# Nanobody mutations at the interface with a DUF718 protein

The target is a DUF718 domain-containing protein from Alphaproteobacteria.

Target sequence: MMAAMNIVRMRVKPEREAEWLRFHRERDIGDFEGMTSLRVIRIGEHEYMVLGEWISMEALAATRPTMIAALDDFRDMLEELAEGGAVTDPRSGEVVIERLP

Starting nanobody: QVQLVETGGGSVQAGDSLTLSCAASERIESFAYLGWYRQVPGKEREPVAALFQNIDIKNYADSVEGRFTISRDNAKNTMYLRMSSLKPEDTAVYYCAADTNFFYPDDNEYWGQGTQVTVSS

Modelled complex:
């Protein structure tokens, strides 16, 4: 069974950035059945990617409603990425190549 | 803008079957996610069935697994929810939804207006 990743870009309101980071540092990820890791990386000024790994694409797909609902916990800390209201820019995919030292 | 229109709702008896249709104004194969939700008055809209087209996976809520089937017909630009062994607890307004992204944590991009399903005991 091939692992999967969900990668979500978002921009955080400058005045809420410390709060947003604390939220992610402290959140319980045990509710995401099949998730194997969660990483948060900074990619620019107030801009981040949240990187989730999952045991499979099927496990990732099954979590979709939970992930949409979980956004409500921090949606008000985010800026719109484009005119039209989206606050996240997600990409998902199956891991087709894995190399470990 | 994409339009989704549900049809096929109505009143039936417990144990009956009913098929809902959702016609899309654009090619249905352009969506990575197709889904059905339902809402009982006073409660939040809940997911019922999902079809992830790009990986050909279907998911169902525990309460409907084995009784409901999501499907699609590309030639008709329509997705379906076939509901069998209906129970009074299935009474709700049913909404179809679609999204061009496989996983989209904001919300679904497009929603239908809803169709009522009423199941009498």
């Amino acid at each position: 069974m091939m692992a999967a990743m969900n990668i979500v870009r978002m921009r955080v309101k400058p005045e809420r950035e410390a709060e947003w980071l604390r939220f992610h540092r402290e959140r319980d990820i045990g509710d995401f059945e099949g998730m194997t890791s969660l990483r948060v990386i900074r990619i620019g000024e107030h801009e981040y990617m949240v990187l989730g790994e999952w045991i499979s694409m099927e496990a990732l797909a099954a979590t979709r409603p939970t992930m949409i609902a979980a956004l409500d916990d921090f949606r008000d800390m985010l800026e719109e990425l484009a005119e039209g209201g989206a606050v996240t820019d997600p990409r998902s995919g199956e891991v087709v190549i894995e190399r470990l030292p | 803008q994409v339009q989704l229109v549900e049809t096929g709702g109505g009143s039936v008896q417990a144990g009956d079957s009913l098929t809902l249709s959702c016609a899309a104004s654009e090619r249905i194969e352009s969506f990575a996610y197709l889904g059905w939700y339902r809402q009982v008055p006073g409660k939040e809209r809940e997911p019922v069935a999902a079809l992830f087209q790009n990986i050909d996976i279907k998911n169902y809520a525990d309460s409907v697994e084995g009784r409901f089937t999501i499907s699609r017909d590309n030639a008709k630009n329509t997705m379906y929810l076939r509901m069998s062994s209906l129970k009074p607890e299935d009474t709700a307004v049913y909404y179809c939804a679609a999204d061009t992204n496989f996983f989209y944590p904001d919300d679904n991009e497009y929603w239908g207006q809803g169709t009522q399903v009423t199941v009498s005991s």

All structures and binding effects described here, however plausible, are computed predictions and not measurements.

## The CDR2 and CDR3 loops

I55V/D106S (numbered sequentially along the chain) is computed to be neutral, so the starting nanobody remains the reference, the design on which mutations are made. Binder Val55 packs against target Met57, which Ile55 only grazes. Ser106 loses the aspartate's hydrogen bonds to target Arg75, Val87 and Thr88, and binder Asn108 loses its bond to target Arg64. New packing by Val55 and nearby CDR3 residues may offset these losses.

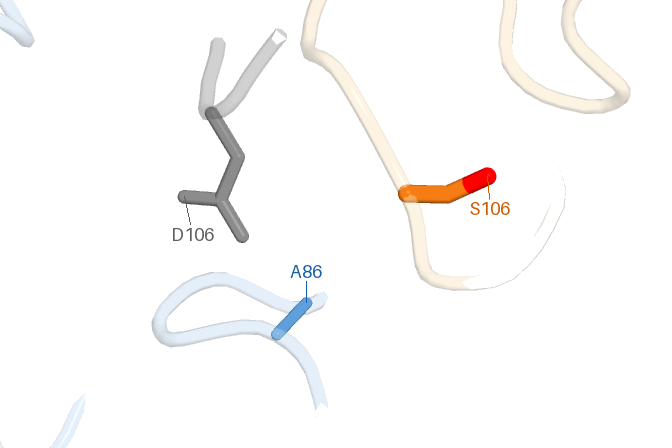
D106S beside target Ala86, with the old binder overlaid on the new pose, the old side chain gray, the new one orange and the target residue blue. The close-ups each come from a single predicted structure, whose polar contacts are dashed; the discussion ignores those that don't recur across predictions.

I55Y/P105G is favored by the calculation and becomes the reference. The larger Tyr55 rests on target Met57 and Glu94, and binder Ile57 also reaches Met57. Gly105 trades the proline's packing on target Pro90 for light contact with Ile68, Leu71, Thr88 and Pro90. The gain could come from broader CDR2 packing, a more flexible CDR3, or both.

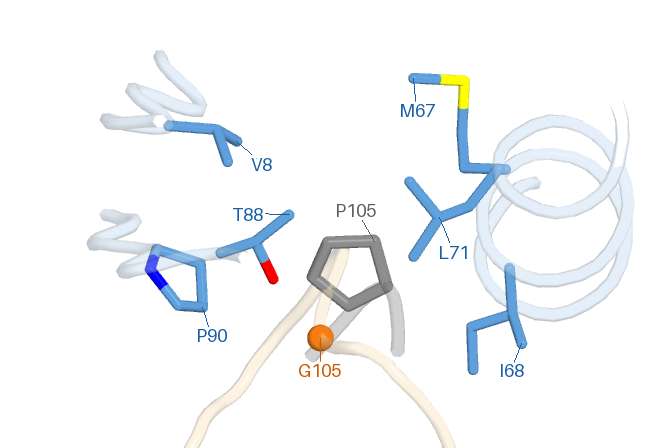
P105G among target Ile68, Leu71, Thr88 and Pro90.

N101H/Y104G is a better predicted binder and is carried forward. His101 lies against target Pro90, as Asn101 does. Gly104 gives up the tyrosine's packing on target Val8 and Met67 and only brushes Arg64 and Ile68, while binder Tyr55 leaves target Glu94. These contacts do not explain the gain, although glycine may relieve strain in the loop.

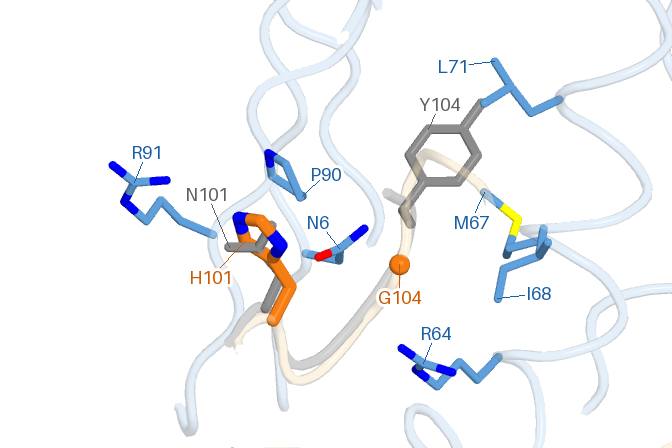
N101H/Y104G with target Arg64, Met67, Ile68 and Pro90.

## The helix around target Arg64

Y33S/F102R/F103L is strongly disfavored by the calculation and yields no reliable pose. In the reference, all three aromatic residues contact target Arg64, and binder Phe102 and Phe103 also cover target Met57, Leu60 and Met67 between them. Removing the rings while adding a positive charge near Arg64 plausibly undermines this patch.

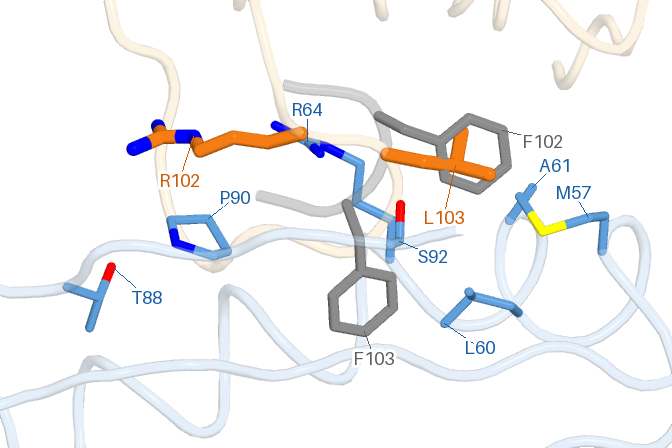
F102R/F103L with target Met57, Leu60, Ala61 and Arg64.

F52D/G104E is a much poorer predicted binder, and its placement on the target is uncertain. Binder Phe52 normally lies on target Ala61 and Arg64. A short, charged aspartate is probably a poor substitute for that nonpolar surface, though Glu104 may contribute.

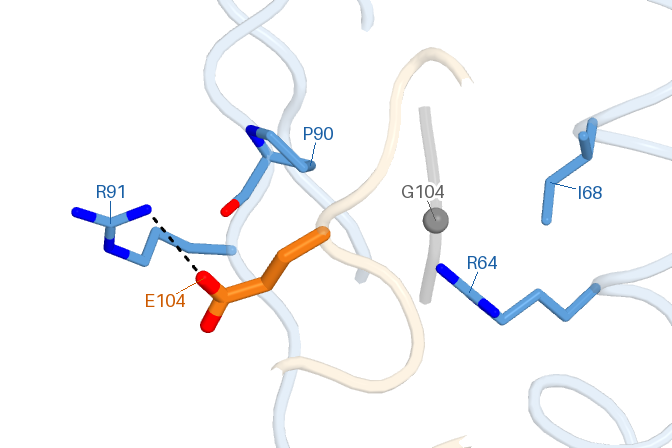
G104E near target Arg64, Ile68, Pro90 and Arg91.

D99P/F103W/G104P is expected to hurt binding severely. No dependable complex emerges, so the new contacts are unknown. The mutations remove the salt bridge from binder Asp99 to target Arg64, enlarge a well-packed ring and add prolines that may distort CDR3.

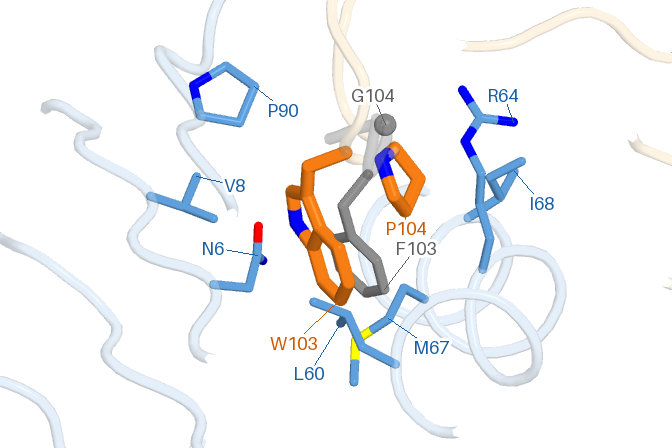
F103W/G104P with target Asn6, Leu60, Arg64 and Met67.

G104R/D107M is computed to be unfavorable. Arg104 only skims target Ala86, Thr88 and Pro90, and Met107 does little more than touch target Ile68 and Arg75. Binder Phe103 meanwhile exchanges target Leu60 and Thr63 for Ile68. The long side chains appear to disturb the loop without finding firm contacts of their own.

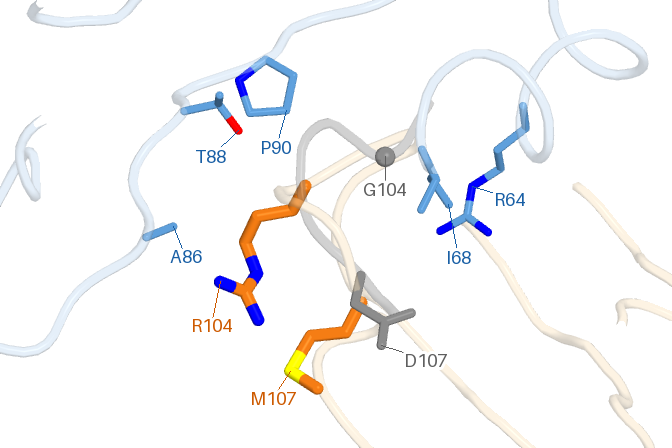
G104R/D107M near target Ile68, Ala86, Thr88 and Pro90.

The calculation heavily disfavors F52I/Y55M and cannot place it with confidence. Both CDR2 rings are gone, Phe52 from target Ala61 and Arg64 and Tyr55 from target Met57. Since the replacements are nonpolar, shape probably matters as well as hydrophobicity.

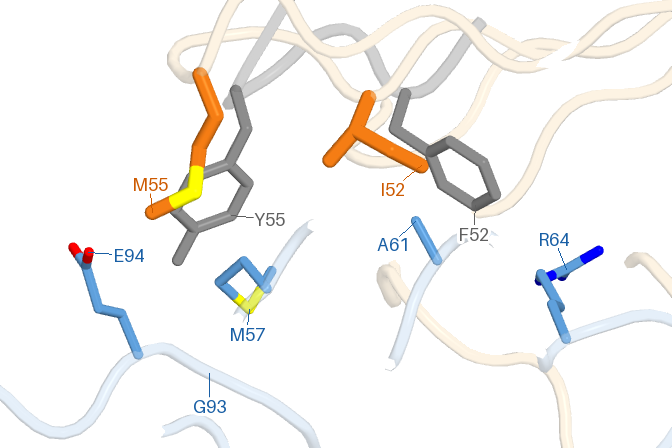
F52I/Y55M with target Met57, Ala61, Arg64 and Glu94.

## Between the target's helices and strands

I57V/F103I is a poorer predicted binder than the reference, which still carries I55Y/N101H/Y104G/P105G. Val57 keeps target Glu58 but loses Met57 and Ala61. Ile103 retains most of the phenylalanine's partners and adds a backbone hydrogen bond to target Arg64, but loses Thr63. Binder Asp106 also loses a hydrogen bond to target Thr88. The smaller side chains may fill the interface less completely.

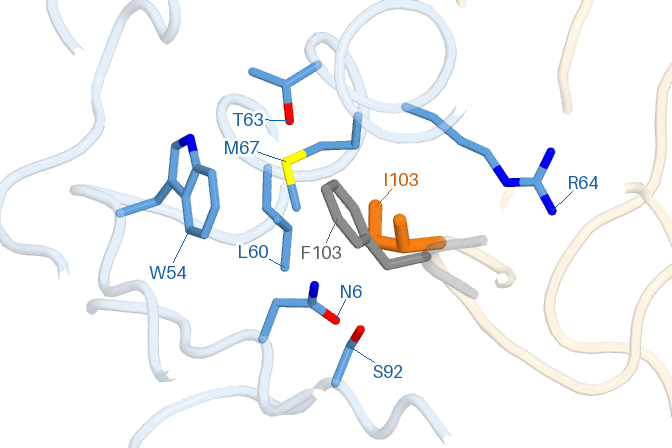
F103I among target Asn6, Leu60, Thr63, Arg64 and Met67.

F102L/D106E is expected to hurt. Leu102 keeps the backbone hydrogen bond to target Arg64 but no longer covers Leu60 or Ala61. Glu106 preserves the salt bridge to target Arg75 and bonds to the Val87 backbone, but lacks the bond to Thr88. Either the uncovered helix surface or the longer acid could account for the result.

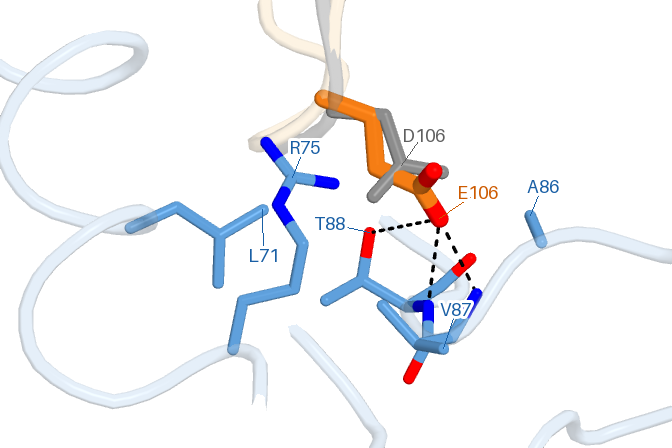
D106E with target Leu71, Arg75, Val87 and Thr88.

Y55G/F103W is disfavored by the calculation. Gly55 has no lasting contact in place of the tyrosine's packing on target Met57, and binder Ile57 loses target Ala61. Trp103 is accommodated, exchanging target Thr63 for Val8 and adding a backbone hydrogen bond to Ser92. Lost CDR2 packing is a plausible cause, though the larger ring may carry its own cost.

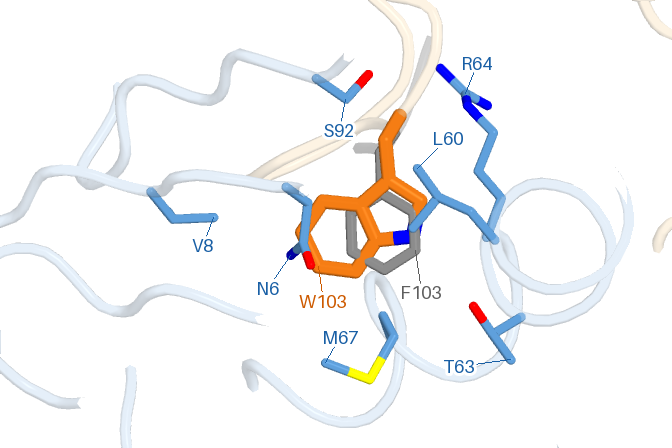
F103W among target Asn6, Val8, Arg64, Met67 and Ser92.

## The surfaces at target Ala61 and Thr88

F52I/G105A is computed to be highly unfavorable. Ile52 no longer packs against target Arg64 and scarcely reaches Ala61, whereas Ala105 makes much the same faint contacts as glycine. This points to the missing binder Phe52 ring, although a backbone effect of alanine cannot be excluded.

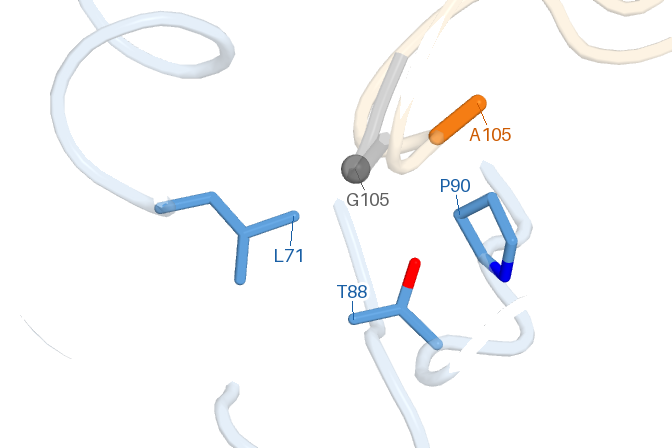
G105A near target Leu71, Thr88 and Pro90.

D99Q/G104E is a far poorer predicted binder. Gln99 reduces the salt bridge with target Arg64 to a hydrogen bond, and packing on target Ala61, Thr63 and Pro65 thins. Glu104 settles on target Pro90, while binder Tyr33 and Tyr55 gain hydrogen bonds to target Arg64 and Glu94, respectively. These additions apparently cannot replace the charge pair, though losing Gly104 may also matter.

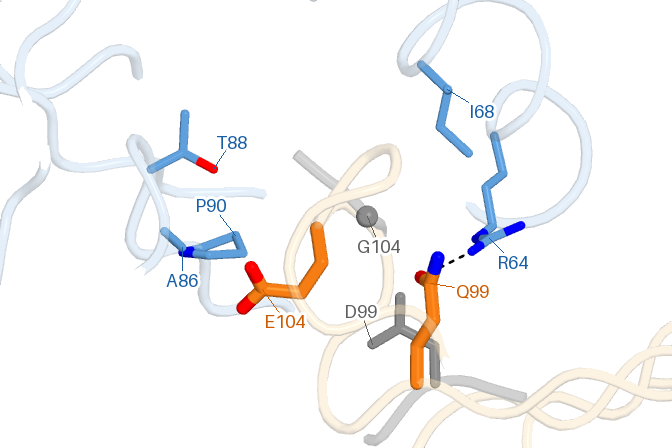
D99Q/G104E with target Arg64, Ile68, Thr88 and Pro90.

F52L/G105I is expected to hurt greatly, and no trustworthy pose is found. The design removes the binder's ring from target Ala61 and Arg64 and puts a bulky, branched residue at a flexible point in CDR3. Either change could be responsible.

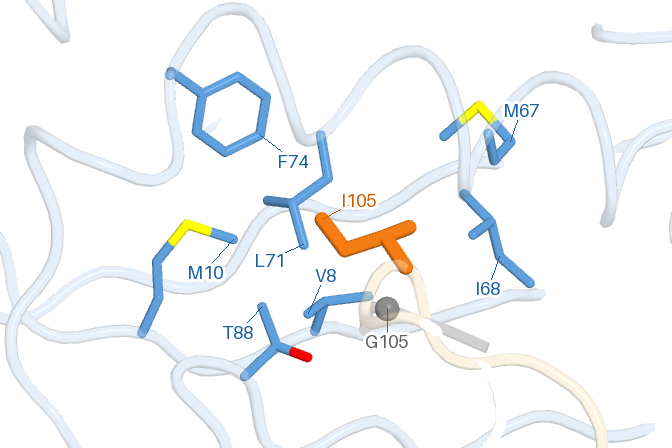
G105I near target Val8, Met67, Ile68, Leu71 and Thr88.

N59V/G105I is computed to be unfavorable. Val59 firms up weak contacts with target Ala61 and Ala62, and Ile105 packs against target Thr88. However, binder Ile57 loses Ala61 and binder Asp106 loses its hydrogen bond to Thr88, so the new side chains may displace their neighbors. The milder penalty here suggests that F52L contributes substantially in the preceding design.

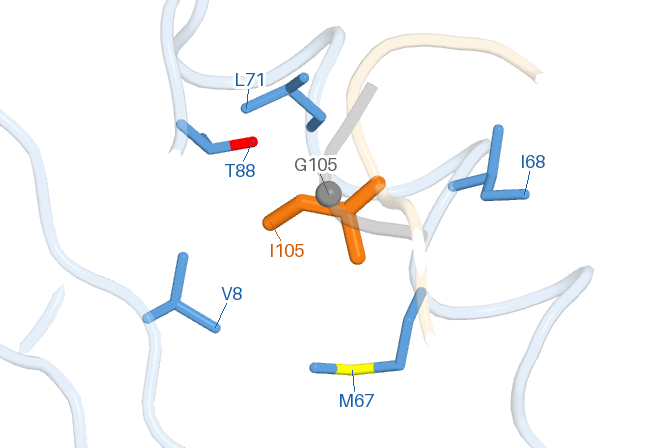
G105I with target Met67, Ile68, Leu71 and Thr88.

## The three loops over target Met57 and Arg64

Y33M/I57L/F102P is favored by the calculation and becomes the reference. Met33 keeps the packing on target Arg64, and Leu57 holds target Met57 and Glu58 but not Ala61. Pro102 retains the backbone hydrogen bond to Arg64 and now packs against it. Binder Phe103 gives up packing on target Asn6, Thr63 and Met67 and covers Met57, Leu60, Ala61 and Ser92, the former partners of binder Phe102.

The binder's framework Tyr37 also gains a hydrogen bond to target Arg64, while its Tyr55 and His101 reach target Glu94 and Arg91, respectively. Proline may reshape CDR3 so that one ring takes over from the other, but no single mutation can be credited.

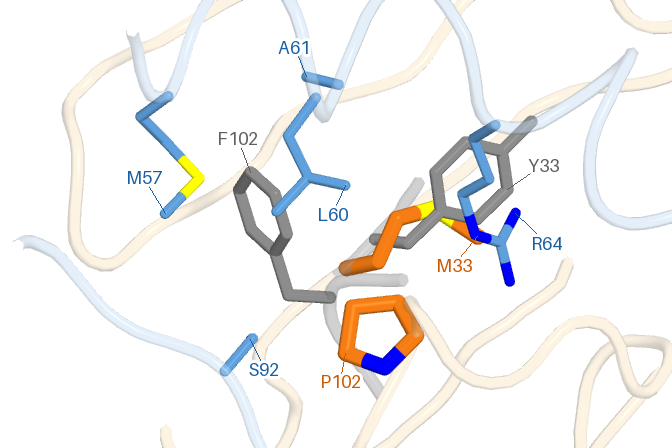
Y33M/F102P with target Met57, Leu60, Ala61, Arg64 and Ser92.

## The interface as a whole

The best design carries Y33M/I55Y/I57L/N101H/F102P/Y104G/P105G and is a far better predicted binder than the starting nanobody.

Final sequence: QVQLVETGGGSVQAGDSLTLSCAASERIESFAMLGWYRQVPGKEREPVAALFQNYDLKNYADSVEGRFTISRDNAKNTMYLRMSSLKPEDTAVYYCAADTHPFGGDDNEYWGQGTQVTVSS

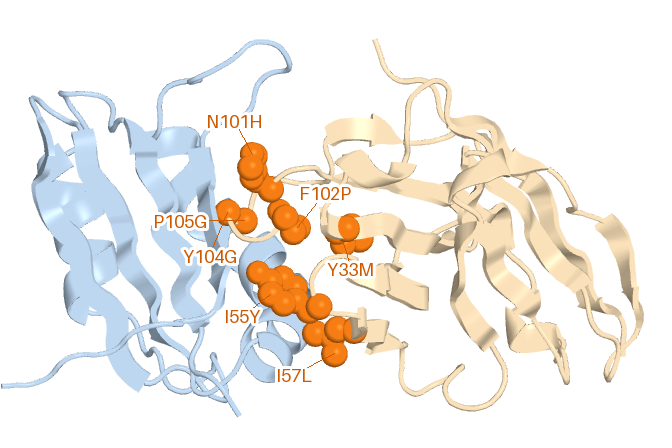
The final complex, with the target pale blue, the binder pale orange and side chains that differ from the start as orange spheres.

The predictions favor a binder that surrounds target Arg64. Binder Asp99 supplies the opposite charge, Tyr37, Asn108 and the backbone at 102 supply hydrogen bonds, and Met33, Phe52, Pro102 and Phe103 supply packing. The adjacent target Met57, Leu60 and Ala61 suit nonpolar cover, provided by a CDR3 phenylalanine together with binder Tyr55 and a leucine or isoleucine at 57.

Elsewhere in CDR3, the favored designs place His101 on target Pro90 and use glycines at 104 and 105. Binder Asp106 pairs with target Arg75 and Thr88, although serine is tolerated there in the starting background alongside I55V.

The predictions argue against replacing binder Phe52 or Asp99, since every such design fares much worse. Designs that replace Phe103 or add side chains at the two glycines also fall behind, and Phe102 appears dispensable when another ring covers its patch. Because every design combines mutations, these preferences remain inferences.